The target is a Corynebacterium transposase, possibly just one domain of it: MSQQRKKFTPEYRREAANLVIESERPIAHVAKEIGVSAGLLGRWVKLERERRGSSDGMSEADLRAENARLRR

The starting design was an 80-residue minibinder: SEELSEEERRRIVAEIKELLRKFAEAAEKGKPKEALKYAREIARLMGNSPYLRQIARLLARQYPEEVRELIEAEIRRAEQ

Predicted starting complex, target first:
């Protein structure tokens, strides 16, 4: 859909998701502290959990498509 | 260290944000002593908190790559 921020590299998104997963803090709290929307962070967390727990369920194509949308 | 209240954590994160701005400004102006001072303050605020350390790393990525690399180097040095 619409992409408004080019600052969110794949590395940034994964690191932010890792912070939520490893800290076990609520997504809304972490999102507020790093200055991103809870909706975006929640999606990044969901994608990362799917990647960790079910590599077959998370594809590089999905990640690549999301990255392309965030670029342009 | 992980016993911080939500309000205390927010305050520390806000202070880290401000210190990162000051660090970036000092580094851009070529003032390495001031930049080191701010980096040390950030390291002190992070303490042994893996959460605050990662917060600082994520916040630093919002700055130009040159600033980010300097911040990461100083954090690594402070951990030694």
């Amino acid at each position: 859909m619409s992409q408004q921020r080019k600052k969110f590299t794949p590395e940034y998104r994964r690191e932010a998701a890792n912070l939520v997963i490893e800290s076990e803090r609520p997504i809304a709290h972490v999102a507020k502290e790093i200055g991103v929307s809870a909706g975006l962070l929640g999606r990044w967390v969901k994608l990362e959990r799917e990647r960790r727990g079910s590599s077959d369920g998370m594809s590089e194509a999905d990640l690549r498509a999301e990255n392309a949308r965030l670029r342009r | 260290s992980e016993e911080l209240s939500e309000e205390e954590r927010r305050r520390i994160v806000a202070e880290i944000k401000e210190l990162l701005r000051k660090f970036a400004e000092a580094a851009e102006k070529g003032k390495p002593k001031e930049a080191l001072k701010y980096a040390r303050e950030i390291a002190r605020l992070m303490g042994n908190s893996p959460y605050l350390r990662q917060i600082a790393r994520l916040l630093a990525r919002q700055y130009p790559e040159e600033v980010r690399e300097l911040i990461e180097a100083e954090i690594r040095r402070a951990e030694q």

The site was mostly helical, with the target's greasy Tyr12, Ala16, Leu19, Val30 and Ile34 set among charged residues such as Glu11, Glu15, Arg25 and Glu33. The binder's third helix lay across it, presenting Tyr51, Gln54, Ile55, Leu58, Leu59, Arg61 and Gln62, while its first helix met the target around Arg25, His29 and Glu33. All structures and binding effects here were computed, and only experiments could confirm them.

The first variant, Gly47→Leu + Ile55→Leu + Gln62→Leu, underperformed the starting design in silico. The binder adopted a different pose, in which position 55 left the target's Leu19 and position 62 settled there, giving up a hydrogen bond to the backbone of Ile34. Position 47 made no lasting contact either way, although replacing a flexible loop glycine may have altered the binder's shape.

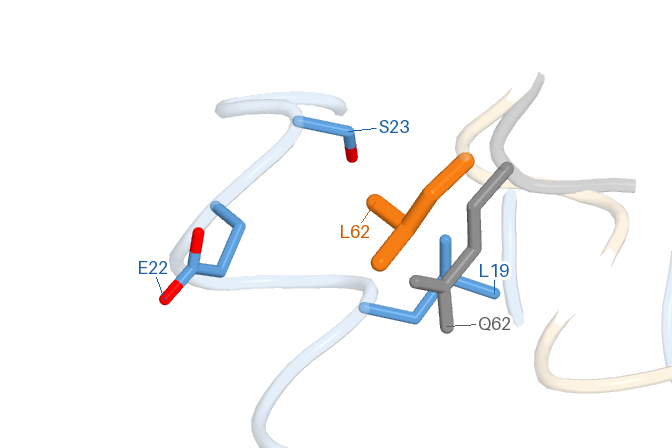
Gln62→Leu near target Leu19, Glu22 and Ser23, with the old binder laid onto the new pose, the old side chain gray, the new one orange and target residues blue. In every panel, a dashed line is a polar contact in that particular model; a bond that most other predictions lack is treated as absent in the text.

Val13→Leu + Leu58→Pro + Arg61→Asp came out far behind in the prediction, with no reliable pose. Binder Leu58 had rested against the target's Tyr12, Glu15, Ala16, Leu19 and Ile34, and proline probably disrupted its helix. Aspartate at 61 also replaced the salt-bridge partner of target Glu11 with a like charge.

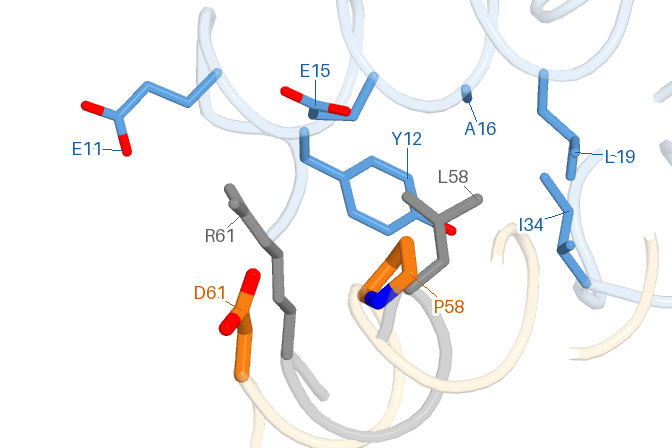
Leu58→Pro + Arg61→Asp overlaid on the earlier pose, near target Glu11, Tyr12 and Leu19.

The calculation strongly disfavored Glu6→Gln + Gln54→Asn, and could not place the binder with confidence. Neutral glutamine could not keep Glu6's salt bridge to target Arg25, while the shorter asparagine may have fallen short of target Leu19. Either edit could have been responsible.

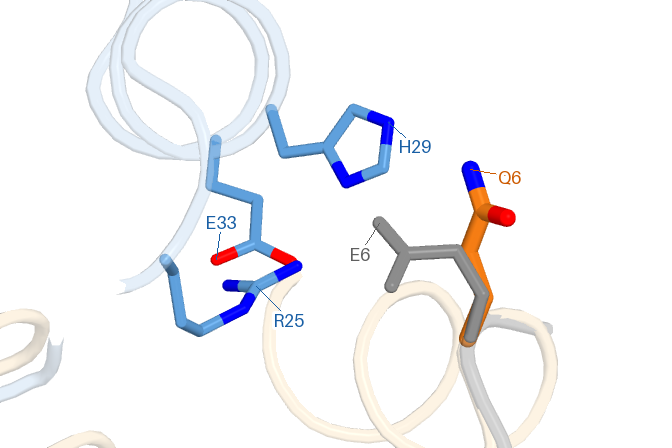
Glu6→Gln overlaid on the earlier pose, beside target Arg25, His29 and Glu33.

With Arg9→Ile + Leu58→Ile, the binder was much less likely to bind, by the model, and its placement became uncertain. Removing Arg9 took a positive charge away from target Arg25, but also a long side chain that had leaned on Arg25 and Glu33. Isoleucine at 58 stayed greasy, though its branch next to the backbone may have fitted poorly.

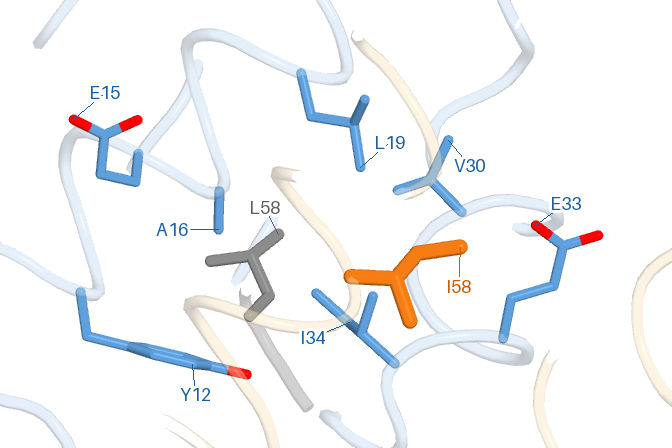
Leu58→Ile overlaid on the earlier pose, among target Tyr12, Ala16, Leu19 and Ile34.

Tyr51→Trp + Arg61→Phe was expected to be a weaker binder. Tryptophan kept the tyrosine's contacts with target Leu19, Ser23, Arg25, Val30 and Glu33, including the hydrogen bond to Glu33. Phenylalanine lay against target Glu11, Tyr12 and Glu15 without arginine's salt bridge. On the binder's first helix, Glu6 lost its salt bridge to Arg25 and Val13 came away from Glu33, suggesting that the larger rings nudged the binder out of place.

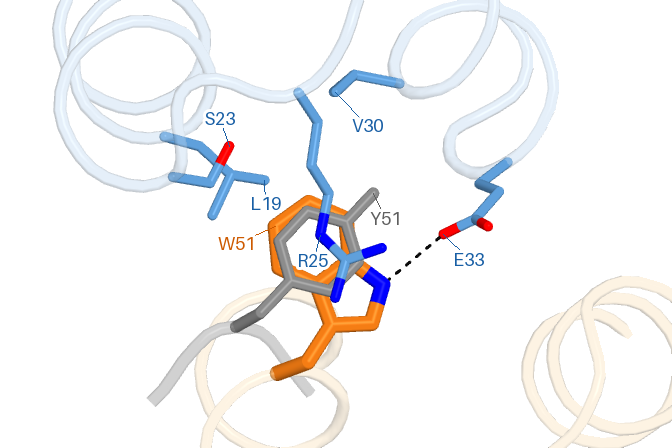
Tyr51→Trp among target Leu19, Ser23, Arg25, Val30 and Glu33.

Gln54→Asn + Leu58→Tyr + Leu59→Asp underperformed badly in silico, yielding no dependable pose. Tyrosine may have crowded the space that Leu58 had filled, and aspartate put a charge where Leu59 had covered the target's hydrophobic Ile34.

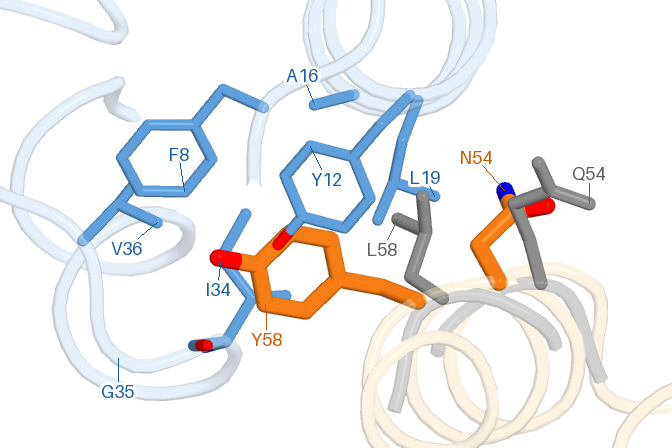
Leu58→Tyr + Gln54→Asn overlaid on the earlier pose, near target Tyr12, Leu19 and Ile34.

The prediction put Tyr51→Phe + Leu58→Val far behind, and no clear binding mode emerged. Phenylalanine lacks the hydroxyl that Tyr51 could offer target Glu33, and valine has less reach than leucine toward the greasy patch around Leu19. The pair did not reveal which loss mattered more.

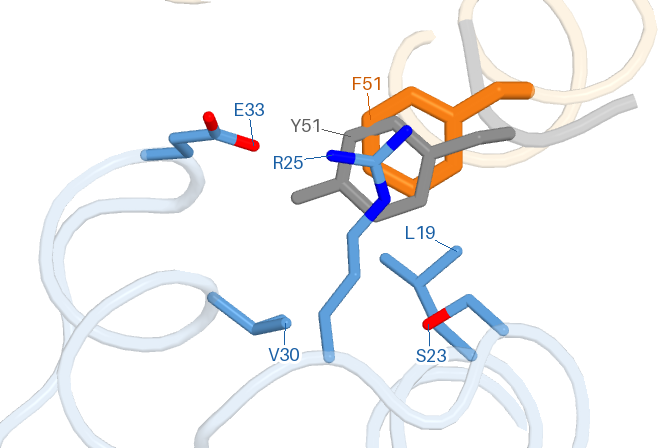
Tyr51→Phe beside target Leu19, Arg25, Val30 and Glu33.

Arg9→His + Leu58→Lys + Leu59→Gln was heavily disfavored by the calculation, which found no convincing pose. Both leucines had touched target Ile34. Making them charged or polar probably added the cost of stripping away water while giving up hydrophobic packing.

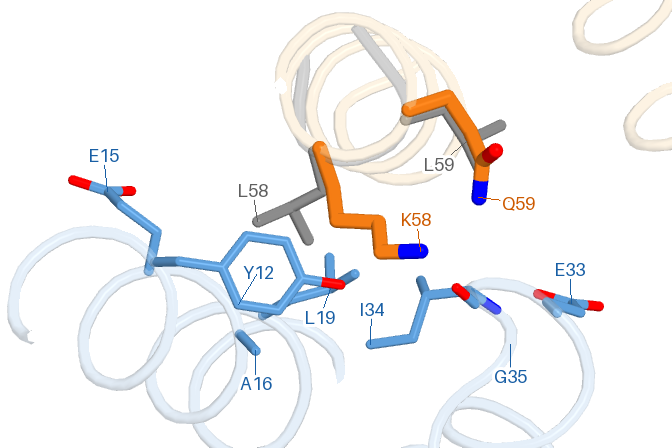
Leu58→Lys + Leu59→Gln overlaid on the earlier pose, near target Tyr12, Leu19 and Ile34.

By the model, Tyr51→Met + Leu58→Trp was far less likely to bind, and it had no settled position on the target. Methionine gave up both the ring and the hydroxyl at 51, while tryptophan was plausibly too bulky to sit over target Ala16, between Tyr12 and Leu19.

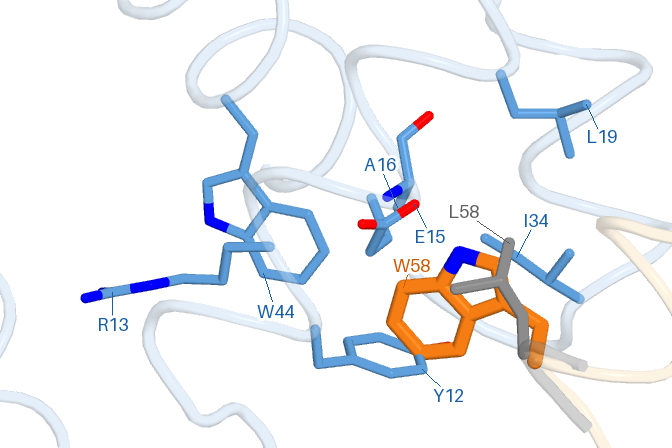
Leu58→Trp overlaid on the earlier pose, among target Tyr12, Ala16, Leu19 and Ile34.

Gln54→Val + Ile55→Asp was expected to bind much more weakly, and its pose was unreliable. Both original residues had rested on target Leu19. Aspartate was a likely mismatch for that greasy surface, especially with the target's acidic Glu33 nearby.

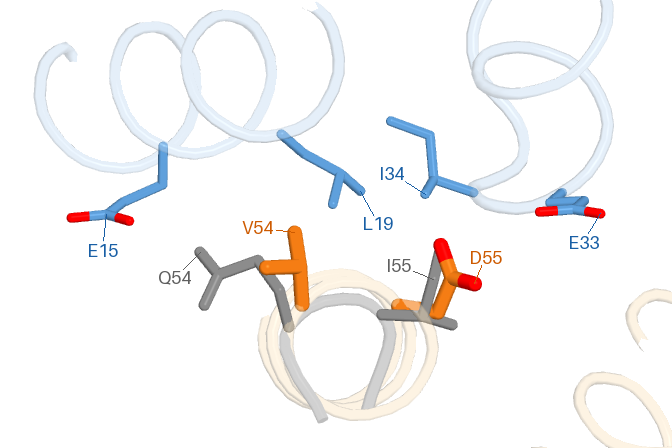
Gln54→Val + Ile55→Asp overlaid on the earlier pose, near target Glu15, Leu19, Glu33 and Ile34.

Ile55→Leu + Arg61→Met outperformed the starting design in silico and became the working design. Leu55 kept contact with target Leu19 and also reached Glu33 and Ile34. Met61 lay along target Glu11 and Tyr12, so the salt bridge there proved dispensable in this setting. Elsewhere, binder Gln54 gained a hydrogen bond to Glu22 and Gln62 met Tyr12, while Glu6 lost its hydrogen bond to His29. Better packing along the third helix may have outweighed the polar losses.

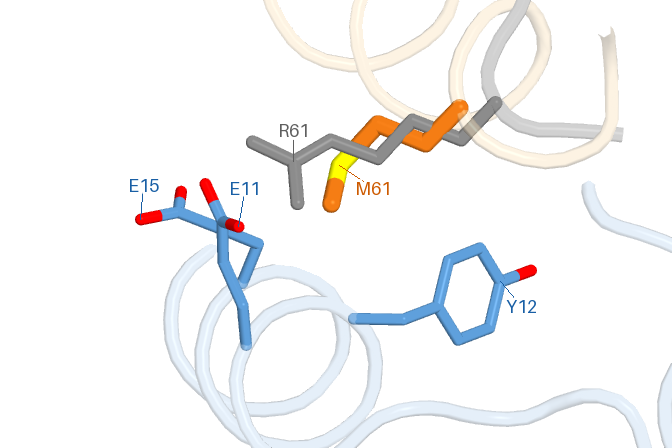
Arg61→Met beside target Glu11, Tyr12 and Glu15.

Against this working design, Leu55→Tyr + Leu58→Ile came out far behind in the prediction. Tyr55 made a hydrogen bond to the backbone of target Glu33 but left Leu19, and Ile58 traded Ala16 for Leu19. Binder Tyr51 also lost touch with Val30, and Gln54 with Glu22. The new ring may have pushed its neighbors out of position.

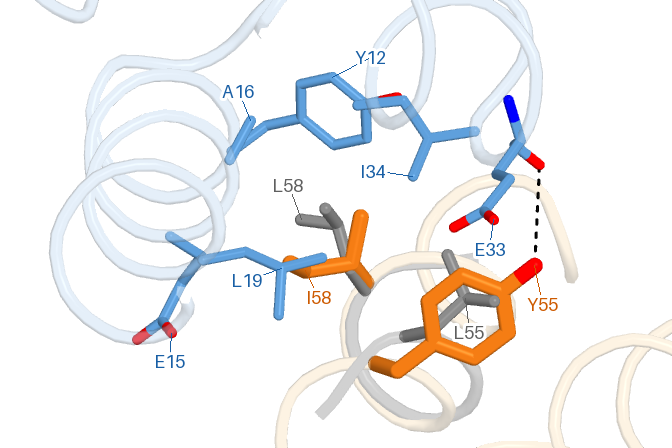
Leu55→Tyr + Leu58→Ile near target Tyr12, Ala16, Leu19, Glu33 and Ile34.

The calculation sharply disfavored Glu6→Asp + Gln54→His + Leu58→Asn, leaving the pose unresolved. Glu6 had only grazed target His29 by then, so the likelier causes were polar asparagine on the patch around target Tyr12, Ala16 and Ile34, or histidine disturbing Gln54's contacts with Leu19 and Glu22.

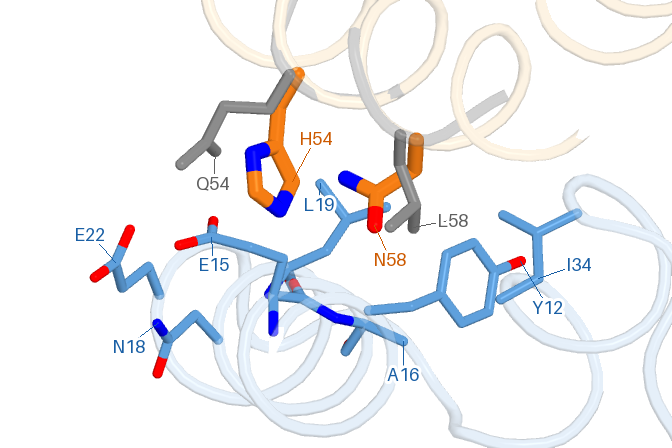
Gln54→His + Leu58→Asn overlaid on the earlier pose, near target Tyr12, Leu19, Glu22 and Ile34.

Leu58→Val + Gln62→Leu + Glu79→Leu was more likely to bind, by the model, and all three edits entered the working design. Val58 retained target Tyr12 and Glu15 but fell short of Ala16 and Ile34, and binder Gln54 lost its bond to Glu22. Leu62 reached target Phe8 as well as Tyr12, a greasy match that may have supplied the gain, while Leu79 had no lasting target contact. Val58 and Leu62 had each appeared in a losing variant, so their value may have depended on the accompanying residues.

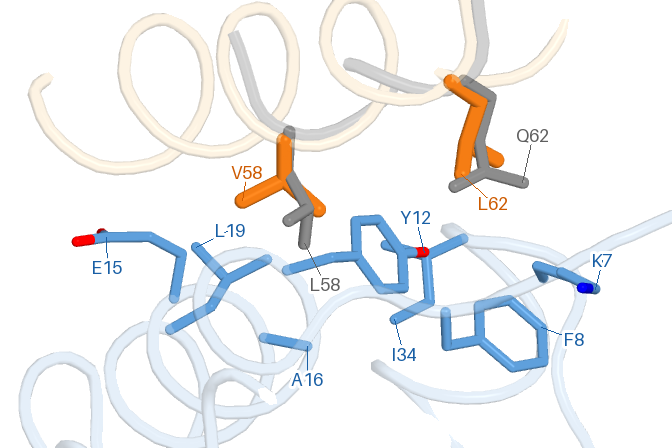
Leu58→Val + Gln62→Leu near target Phe8, Tyr12 and Glu15.

Phe23→Ala + Lys29→Arg came out ahead in the prediction and was carried into the working design. Both positions lay on the binder's first helix, and neither steadily touched the target before or after. Binder Glu6 slipped away from target His29, but the contacts did not explain the improvement.

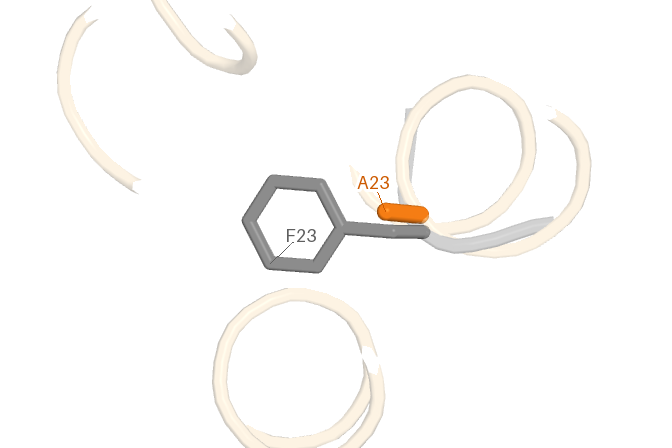
Phe23→Ala, with no target residue close enough to be drawn.

Glu6→Asp + Leu55→Trp was expected to be a much weaker binder. Asp6 lost what little contact remained with target His29. Trp55 stayed on target Leu19 and added a hydrogen bond to the backbone of Glu33, but binder Leu59 came off Ile34. As with tyrosine at 55, the ring seemed to gain a bond at the expense of nearby packing, though neither was tried alone.

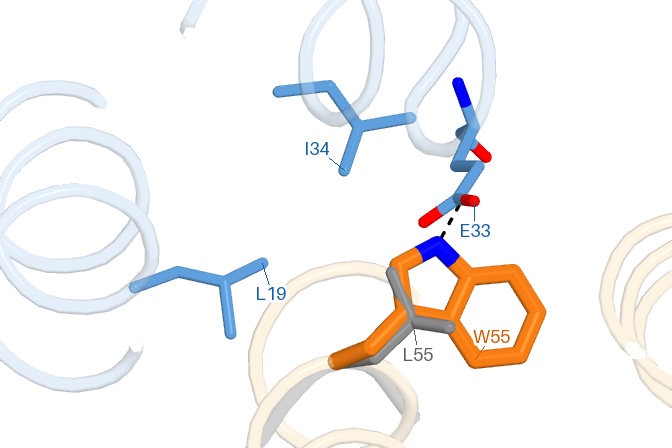
Leu55→Trp beside target Leu19, Glu33 and Ile34.

The best design carried Phe23→Ala + Lys29→Arg + Ile55→Leu + Leu58→Val + Arg61→Met + Gln62→Leu + Glu79→Leu. It far outperformed the starting design in silico, with a confidently predicted interface: SEELSEEERRRIVAEIKELLRKAAEAAERGKPKEALKYAREIARLMGNSPYLRQLARVLAMLYPEEVRELIEAEIRRALQ

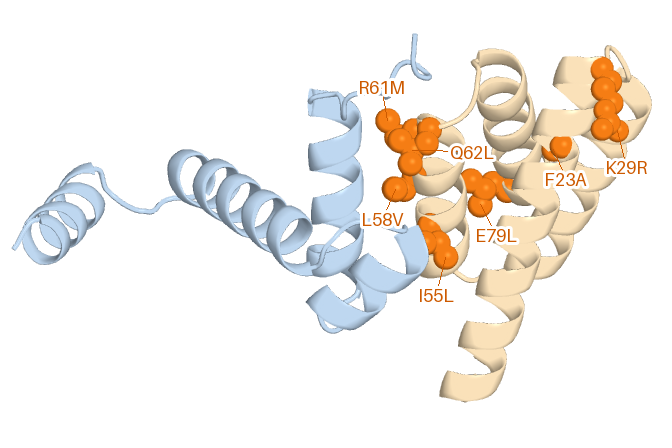
The final complex, with the target pale blue, the binder pale orange and side chains that differ from the start as orange spheres.

For this target, the predictions favored a helix of medium-sized hydrophobic side chains anchored by a tyrosine. Binder Tyr51 covered target Leu19, Ser23 and Val30 and hydrogen-bonded to Arg25 and Glu33. Gln54 and Leu55 rested on Leu19, Val58 on Tyr12, Glu15 and Ala16, and Leu59 on Ile34. Further along, Met61 lay against Glu11, Tyr12 and Glu15, and Leu62 against Phe8 and Tyr12. The binder's first helix held the edge, with Arg9 against target Arg25, Val13 against Glu33, and Lys17 bonded to the backbone of Lys32 and Glu33.

The calculation disfavored every variant that replaced Tyr51 or Gln54, put a large ring at 55, 58 or 61, placed proline or isoleucine at 58, or brought a charged or strongly polar side chain to 55, 58 or 59. Since edits always came in groups, these are patterns rather than isolated effects. Overall, the predictions favored snug, greasy packing over added bulk, even when that bulk brought a new hydrogen bond.